Student: The target is a GFA family protein from Kordiimonas, with this sequence: MNSNIKEGGCLCGKARYQIDLKNHQTGNCHCKDCQRQAGAPFVPFTSVDAVQFKWLSKPDGEYRATEKAVRRFCTSCGSLITWEGVDFPHRKTVVTSTLDVMTATFDEPEDIPITYEIFTKNRWKSIPPVQGAKQFLEDNE

The starting minibinder is: GEENLSPEEREERRLRFKLYMDNFLELMEDAIEILSQPNLTPEDMEELEAIADFMIRIYLLVFGMNEEYQEPFRRRRRRRRRQ

Co-folded model of the target and the binder:
Amino acid sequence: MNSNIKEGGCLCGKARYQIDLKNHQTGNCHCKDCQRQAGAPFVPFTSVDAVQFKWLSKPDGEYRATEKAVRRFCTSCGSLITWEGVDFPHRKTVVTSTLDVMTATFDEPEDIPITYEIFTKNRWKSIPPVQGAKQFLEDNE
Amino acid sequence: GEENLSPEEREERRLRFKLYMDNFLELMEDAIEILSQPNLTPEDMEELEAIADFMIRIYLLVFGMNEEYQEPFRRRRRRRRRQ
Repeated sequence: MNSNIKEGGCLCGKARYQIDLKNHQTGNCHCKDCQRQAGAPFVPFTSVDAVQFKWLSKPDGEYRATEKAVRRFCTSCGSLITWEGVDFPHRKTVVTSTLDVMTATFDEPEDIPITYEIFTKNRWKSIPPVQGAKQFLEDNE
Repeated sequence: GEENLSPEEREERRLRFKLYMDNFLELMEDAIEILSQPNLTPEDMEELEAIADFMIRIYLLVFGMNEEYQEPFRRRRRRRRRQ
């Protein structure tokens, strides 16, 4: 069954979400922040319009690199789940202007194509590029 | 047509509708909270505009032309990853 509606969550199951993958873009990020946060050479991430995503059970961990840049993770198991741009950080309103989901947290991520890579200037020499993926030294404007 | 959807297709349609309607209702609650204030600041007005934009995008995703109109209604700019 090839539904665009998918679920995912953290390693221990406490944080869960639903996402509509219609018109998604999935890439690898090689930036230093992603490498450090994930403890990995790169992080696959899936971008959708924020209205296409909802928490079924929201994680309790937040790391704010800036007032408007929030990484959400599960404090019980350490899984990094989302990177979010928050336009109105001083209000209770939950409007998120941009949303990236760590693709490895989908329940079934294996068949999602990776079509581009960003911040490839930080790619480790031992990690080859994904064949056929567009390569961007920095962000994919 | 659509009356002959498989059980799986009907379930996907139900899940999509629920996901988008839950988000739509949350946005309405946010807007009501802002509008309940005695005075609105310029930041409040910007937030209301953003909320309205999200609600329109939900409408288009649920009821509109999904494939042809998705590109024109994407947000103006993605937040970049840096470093």

All the structures and outcomes here are computed, and none has been tested by experiment.

What happens with R16A/D30Q/D44E in the binder?

Tutor: R16 rests on the target's I5, D30 on its T93, and D44 forms a salt bridge with its R91. The candidate is predicted to bind more tightly and becomes the reference. A16 touches the target's M1 and I5, Q30 hydrogen-bonds to its V94 backbone, and E44 keeps the bridge while also packing against R91. Longer reach at 30 and 44 may help, but no substitution can be credited alone.

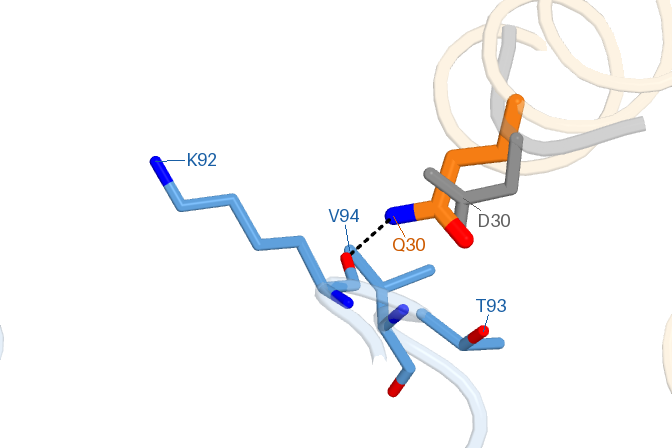
D30Q beside the target's K92, T93 and V94, with the old side chain gray, the new one orange and target residues blue. The close-ups each come from a single predicted structure, whose polar contacts are dashed; the text counts only contacts that most of the models share.

Student: What about Y20F/L61Y?

Tutor: Y20 hydrogen-bonds to the target's D20 and packs against D20, V51 and Q52, while L61 touches the target's K22. The pair is predicted to diminish binding sharply, so the reference stays. No reliable bound arrangement emerges. Phenylalanine lacks the hydroxyl that can bond to D20, though a bulkier residue at 61 could also be responsible.

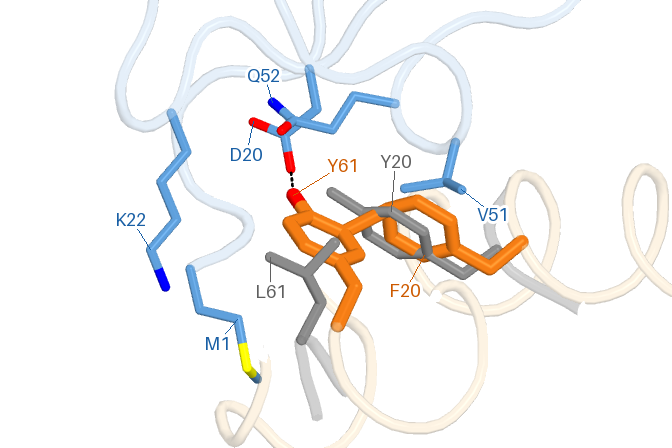
Y20F and L61Y with the target's M1, D20, K22, V51 and Q52.

Student: And E44D/E46D/R74Q?

Tutor: E44 pairs with the target's R91, E46 lies against its F88, and R74 has no lasting contact. Predicted binding is essentially unchanged, and the reference stands. The shorter aspartates keep the salt bridge and the F88 contact, and Q74 stays free. The extra length at 44 therefore seems unnecessary.

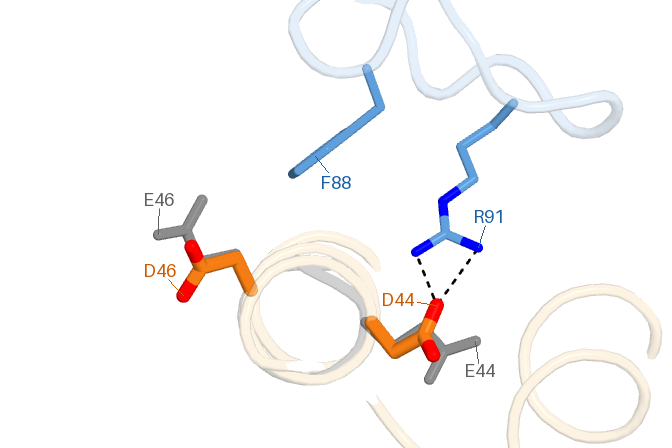
E44D and E46D near the target's F88 and R91.

Student: How does L15I/R74M fare?

Tutor: L15 packs against the target's I5, and R74 is unengaged. By the model, this candidate is about as likely to bind as the reference, which remains. The binder's I15 only grazes the target's I5 and Q18, while M74 finds its Q25. Small gains and losses may cancel.

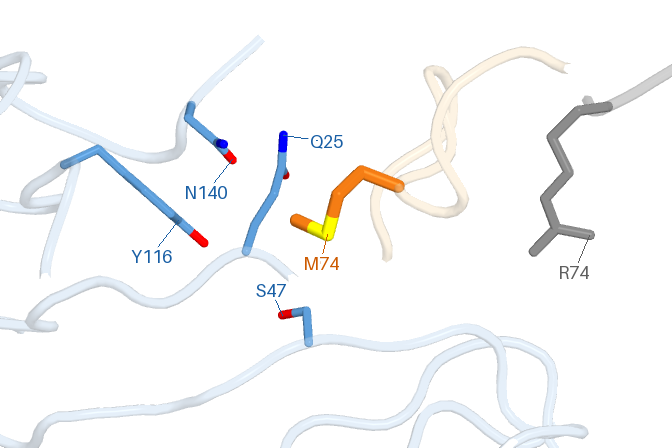
R74M with the target's Q25, S47, Y116 and N140, the old binder overlaid on the new pose.

Student: What does E43D/E47V do?

Tutor: Both glutamates, in the second helix, pack against the target's F88 and R91. E47 also makes a salt bridge to R91 and a hydrogen bond to the target's T93. The candidate is predicted to bind more weakly and is dropped. D43 loses steady contact, and V47 keeps the packing but neither polar bond. This patch probably suits long acidic side chains, which supply both a greasy stem and a charged tip.

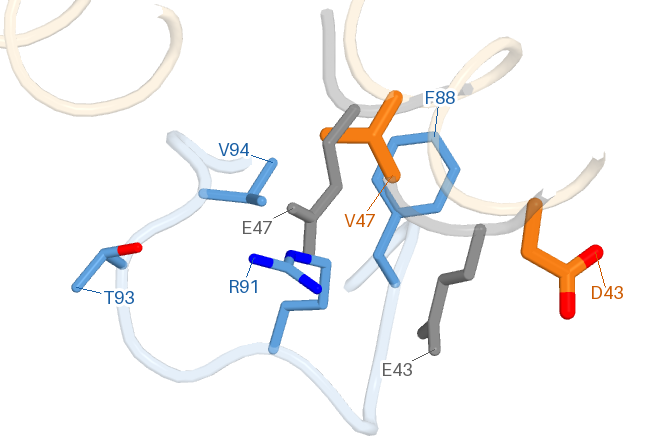
E43D and E47V beside the target's F88, R91, T93 and V94.

Student: Suppose we take A50L/R77L/R81N.

Tutor: A50 touches the target's F88. In the binder's tail, R77 brushes the target's S97 and T98, and R81 lies on its W83 and F119. The model sees no real change in binding, so the reference holds. The pose moves: L50 adds the target's D87, L77 settles on S97 and T98, and N81 retains only W83. These positions appear accommodating.

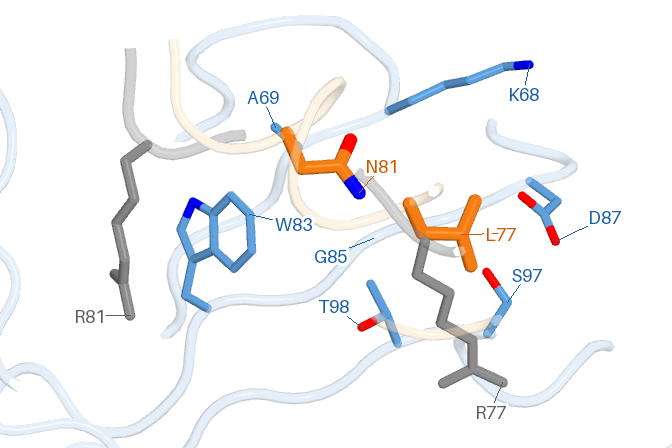
R77L and R81N among target residues including W83, S97 and T98, the old binder overlaid on the new pose.

Student: What about N23Q/I58V/M65G?

Tutor: The binder's N23 hydrogen-bonds to the target's backbone at V51 and F53. I58 packs on that V51, and M65 skims the target's M1. This set is less likely to bind, by the model, and is not kept. The binder shifts, Q23 bonds only to F53, V58 still meets V51, and G65 has no steady partner. Asparagine's length may be what lets one amide make both backbone bonds, although the other substitutions could contribute.

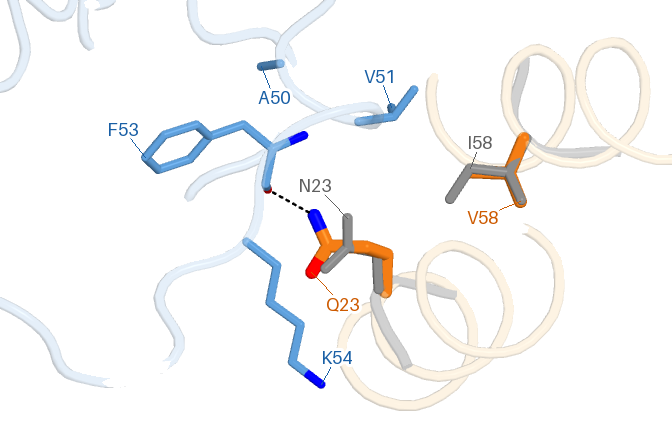
N23Q and I58V with the target's A50, V51, F53 and K54.

Student: And L19I/R77S?

Tutor: L19, in the first helix, sits against the target's Q18, I19 and Q52, and R77 lightly touches its S97 and T98. Weaker binding is predicted, leaving the reference in place. The new isoleucine adds the target's F53 and K54, but S77 disengages and the binder's F54 loses the target's T96. The contacts give no clear explanation, though isoleucine's branching near the backbone may suit this helix less well.

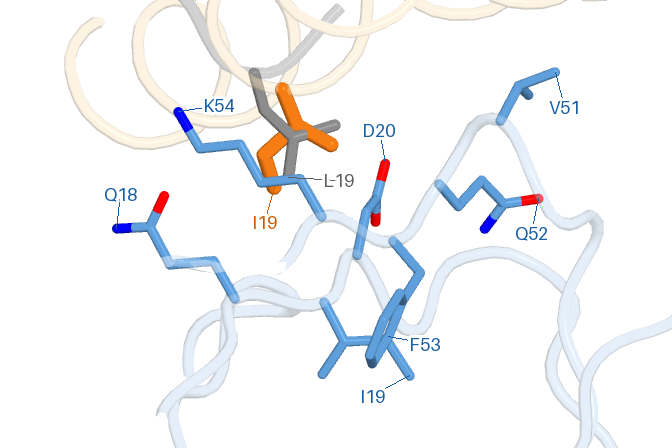
L19I amid the target's Q18, I19, D20 and V51 through K54.

Student: How about I34D/F54I/R77S?

Tutor: I34 grazes the target's R91, F54 covers its A50, V51, V95 and T96, and R77 makes its faint contact with S97 and T98. Predicted binding falls steeply, and the candidate is discarded. In a shifted pose, I54 retains only T96, D34 brushes the target's K92 and T93, and S77 is free. Isoleucine may be the wrong shape to span this site, but its effect is not isolated.

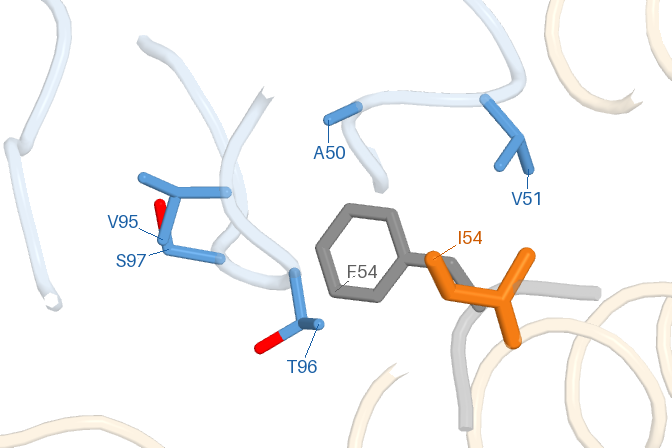
F54I facing the target's A50, V51, V95, T96 and S97.

Student: What comes of E12D/E47I/R76S?

Tutor: E12 packs along the target's S3, N4 and I5, hydrogen-bonding to the backbone of the latter two. E47 holds the target's F88, R91 and T93, and R76 has no steady partner. The candidate is predicted to bind far more weakly, so the reference stays. D12 just skims S3 and I5, I47 packs without polar bonds, and S76 remains free. Aspartate seems too short to reach that backbone, and isoleucine, like valine, cannot replace the carboxylate at 47.

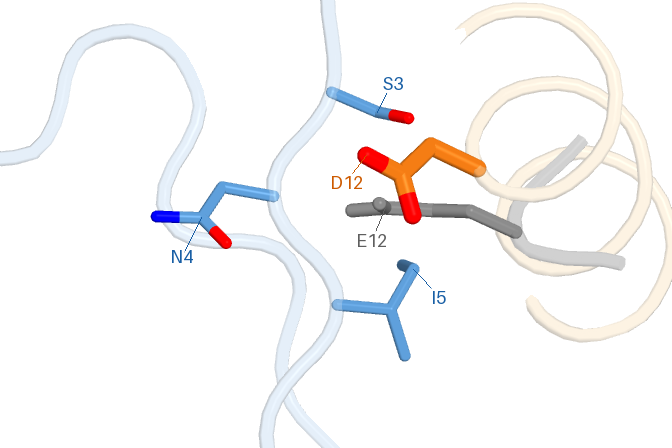
E12D alongside the target's S3, N4 and I5.

Student: And Y20E/E67Y/R82E?

Tutor: Y20 holds the target's D20, V51 and Q52, E67 is unengaged, and R82 rests on the target's F119. By the model, this candidate is much less likely to bind, and it is set aside. Its placement is too uncertain to read contacts from. Glutamate at 20 removes the ring and would face an aspartate of like charge, which makes it a plausible culprit.

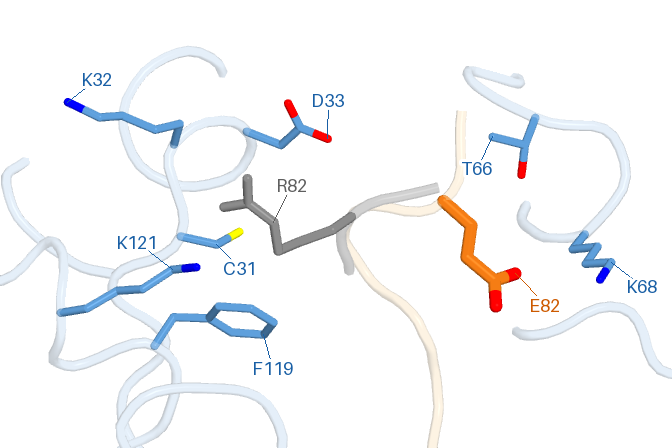
R82E near target residues including C31, K32, D33 and F119.

Student: What happens with F54Q/G64D?

Tutor: F54 lies across the target's A50, V51, V95 and T96, while the loop residue G64 has no lasting contact. The pair is predicted to boost binding and becomes the reference. Q54 keeps V51 and hydrogen-bonds to the T96 backbone, and D64 brushes the target's M1. The site looks greasy but offers a polar backbone group, which glutamine can satisfy and phenylalanine or isoleucine cannot. That may outweigh the lost packing.

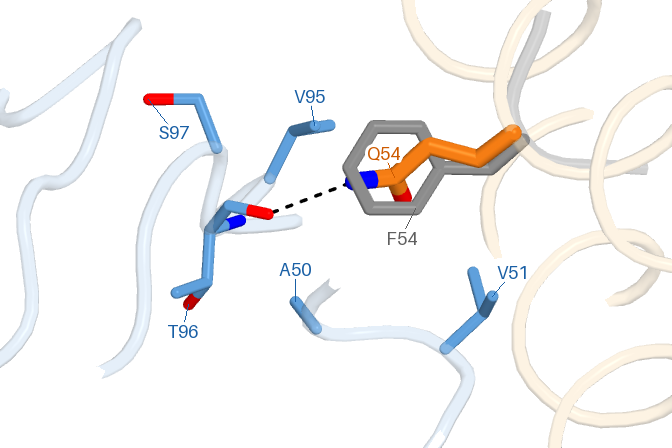
F54Q with the target's A50, V51, V95, T96 and S97.

Student: What about Y20V/L61A?

Tutor: Y20 still engages the target's D20, V51 and Q52, and L61 now touches its K22 and Q52. A large loss of binding is predicted, so the reference is retained. V20 only grazes V51, and A61 loses its contacts. The smaller side chains probably leave this patch unfilled, and the bond to D20 is gone.

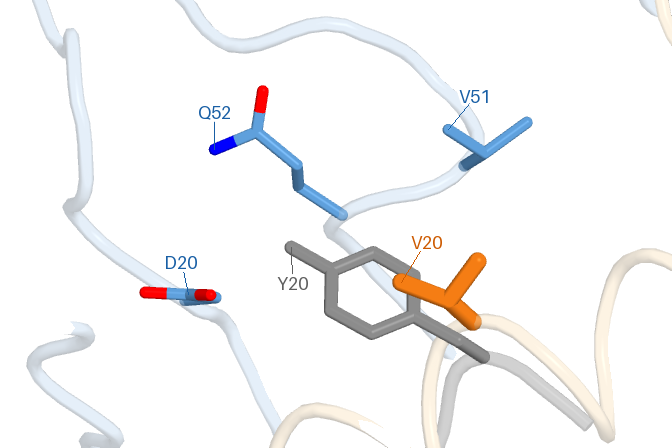
Y20V opposite the target's D20, V51 and Q52.

Student: And Y20I/E71Q?

Tutor: Y20 has the same partners, and E71 has no steady one. Here too the model predicts much weaker binding, and the reference stands. I20 scarcely reaches the target's V51, Q71 brushes its N23, and the binder's Q54 and L61 lose packing. Since 71 is peripheral, the missing tyrosine is the likelier cause. Hydrophobic bulk alone seems insufficient at 20.

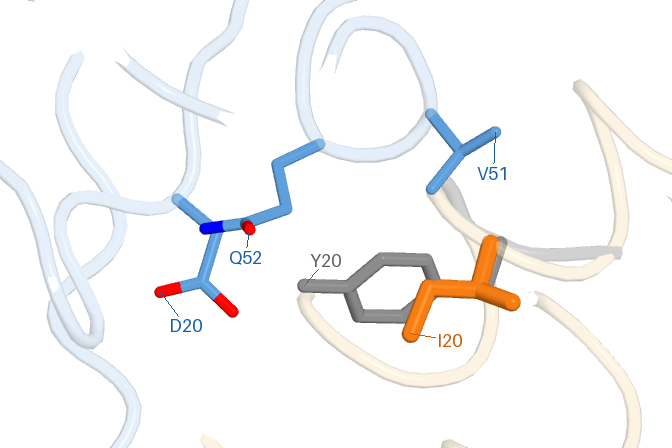
I20 replacing Y20 beside the target's D20, V51 and Q52.

Student: How does E33D/E44V fare?

Tutor: E33 touches the target's T93, and E44 packs and pairs with its R91. Predicted binding holds about level, with no change of reference. The pose moves, the binder's D33 disengages, and V44 only skims R91. The salt bridge from 44 thus appears dispensable, perhaps because E47 also pairs with R91.

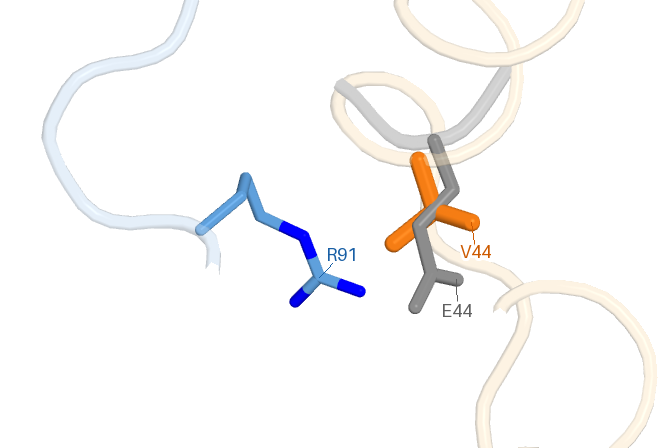
E44V next to the target's R91.

Student: What does R13W/D64G do?

Tutor: Both old residues lightly touch the target's M1. The candidate is about equally likely to bind, by the model, and is not adopted. The pose shifts, W13 packs on M1, and G64 lets go. Restoring glycine at little cost suggests that Q54 supplied the earlier gain, unless W13 compensates here.

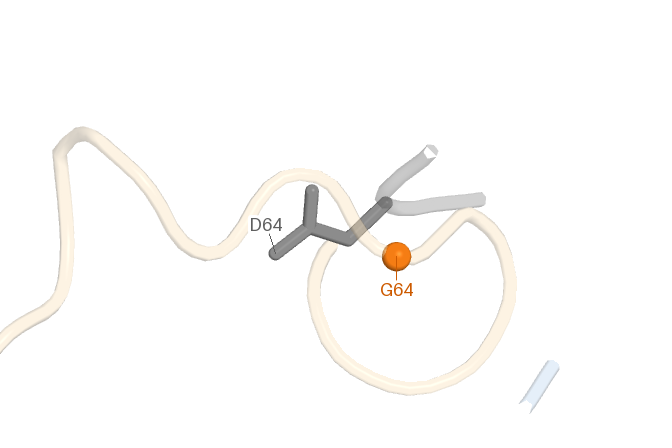
D64G, with no target residue near enough to be drawn.

Student: What about E46D/F73R/R76E?

Tutor: E46 rests on the target's F88, while F73 and R76 have no steady partners. Binding is predicted to stay much the same, so the reference remains. D46 keeps F88, and both tail positions stay free, which probably explains why even a charge reversal is tolerated.

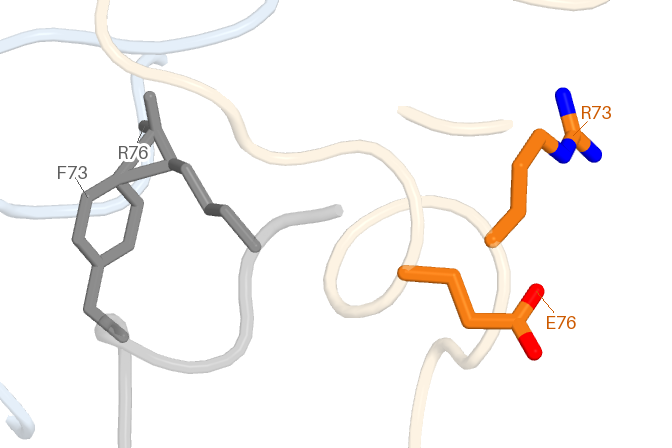
F73R and R76E with no target residue close enough to draw, the old binder overlaid on the new pose.

Student: And F73W/R82E?

Tutor: F73 is unengaged, and R82 lies against the target's C31 and F119. The model predicts no appreciable difference in binding, and the reference is kept. W73 stays free, while E82 retains F119 and hydrogen-bonds to the target's N122. This tolerance further implicates position 20 in the Y20E/E67Y/R82E result.

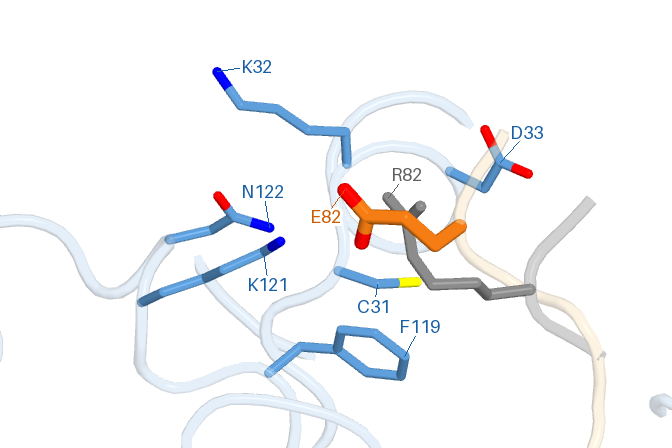
R82E among the target's C31, K32, D33, F119, K121 and N122.

Student: Which design comes out best, and what does this target want?

Tutor: The best carries R16A/D30Q/D44E/F54Q/G64D. It is predicted to bind more tightly than the start, with a confidently modelled interface.

Its sequence is: GEENLSPEEREERRLAFKLYMDNFLELMEQAIEILSQPNLTPEEMEELEAIADQMIRIYLLVFDMNEEYQEPFRRRRRRRRRQ

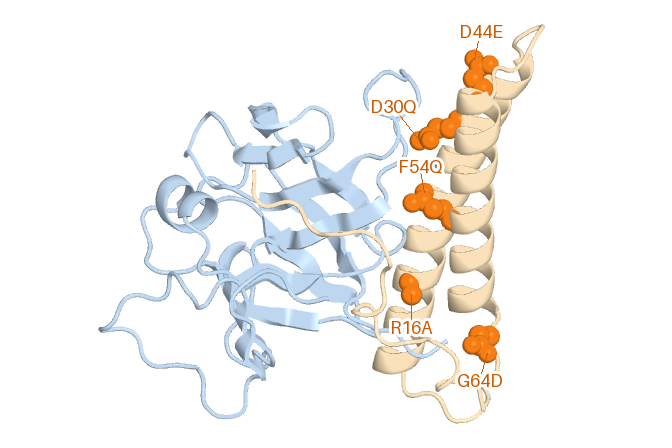
The final complex, target pale blue and binder pale orange, with side chains that differ from the start as orange spheres.

The predictions favor tyrosine at binder position 20, with its ring on the target's V51 and Q52 and its hydroxyl available to D20. Every candidate replacing it fares far worse, though each carries other substitutions. Nearby, they favor leucines at 19 and 61, and polar side chains that reach the target's backbone: E12 to N4 and I5, N23 to V51 and F53, and Q54 to T96. The target's F88, R91 and T93 patch appears to want glutamate at binder position 47, possibly supported by E43.

By the model, the things to avoid are shortening E12, lengthening N23, and placing branched hydrophobic residues at 20, 47 or 54. Binder positions 44, 46 and 50 and much of the tail tolerate the substitutions tried, without any predicted gain.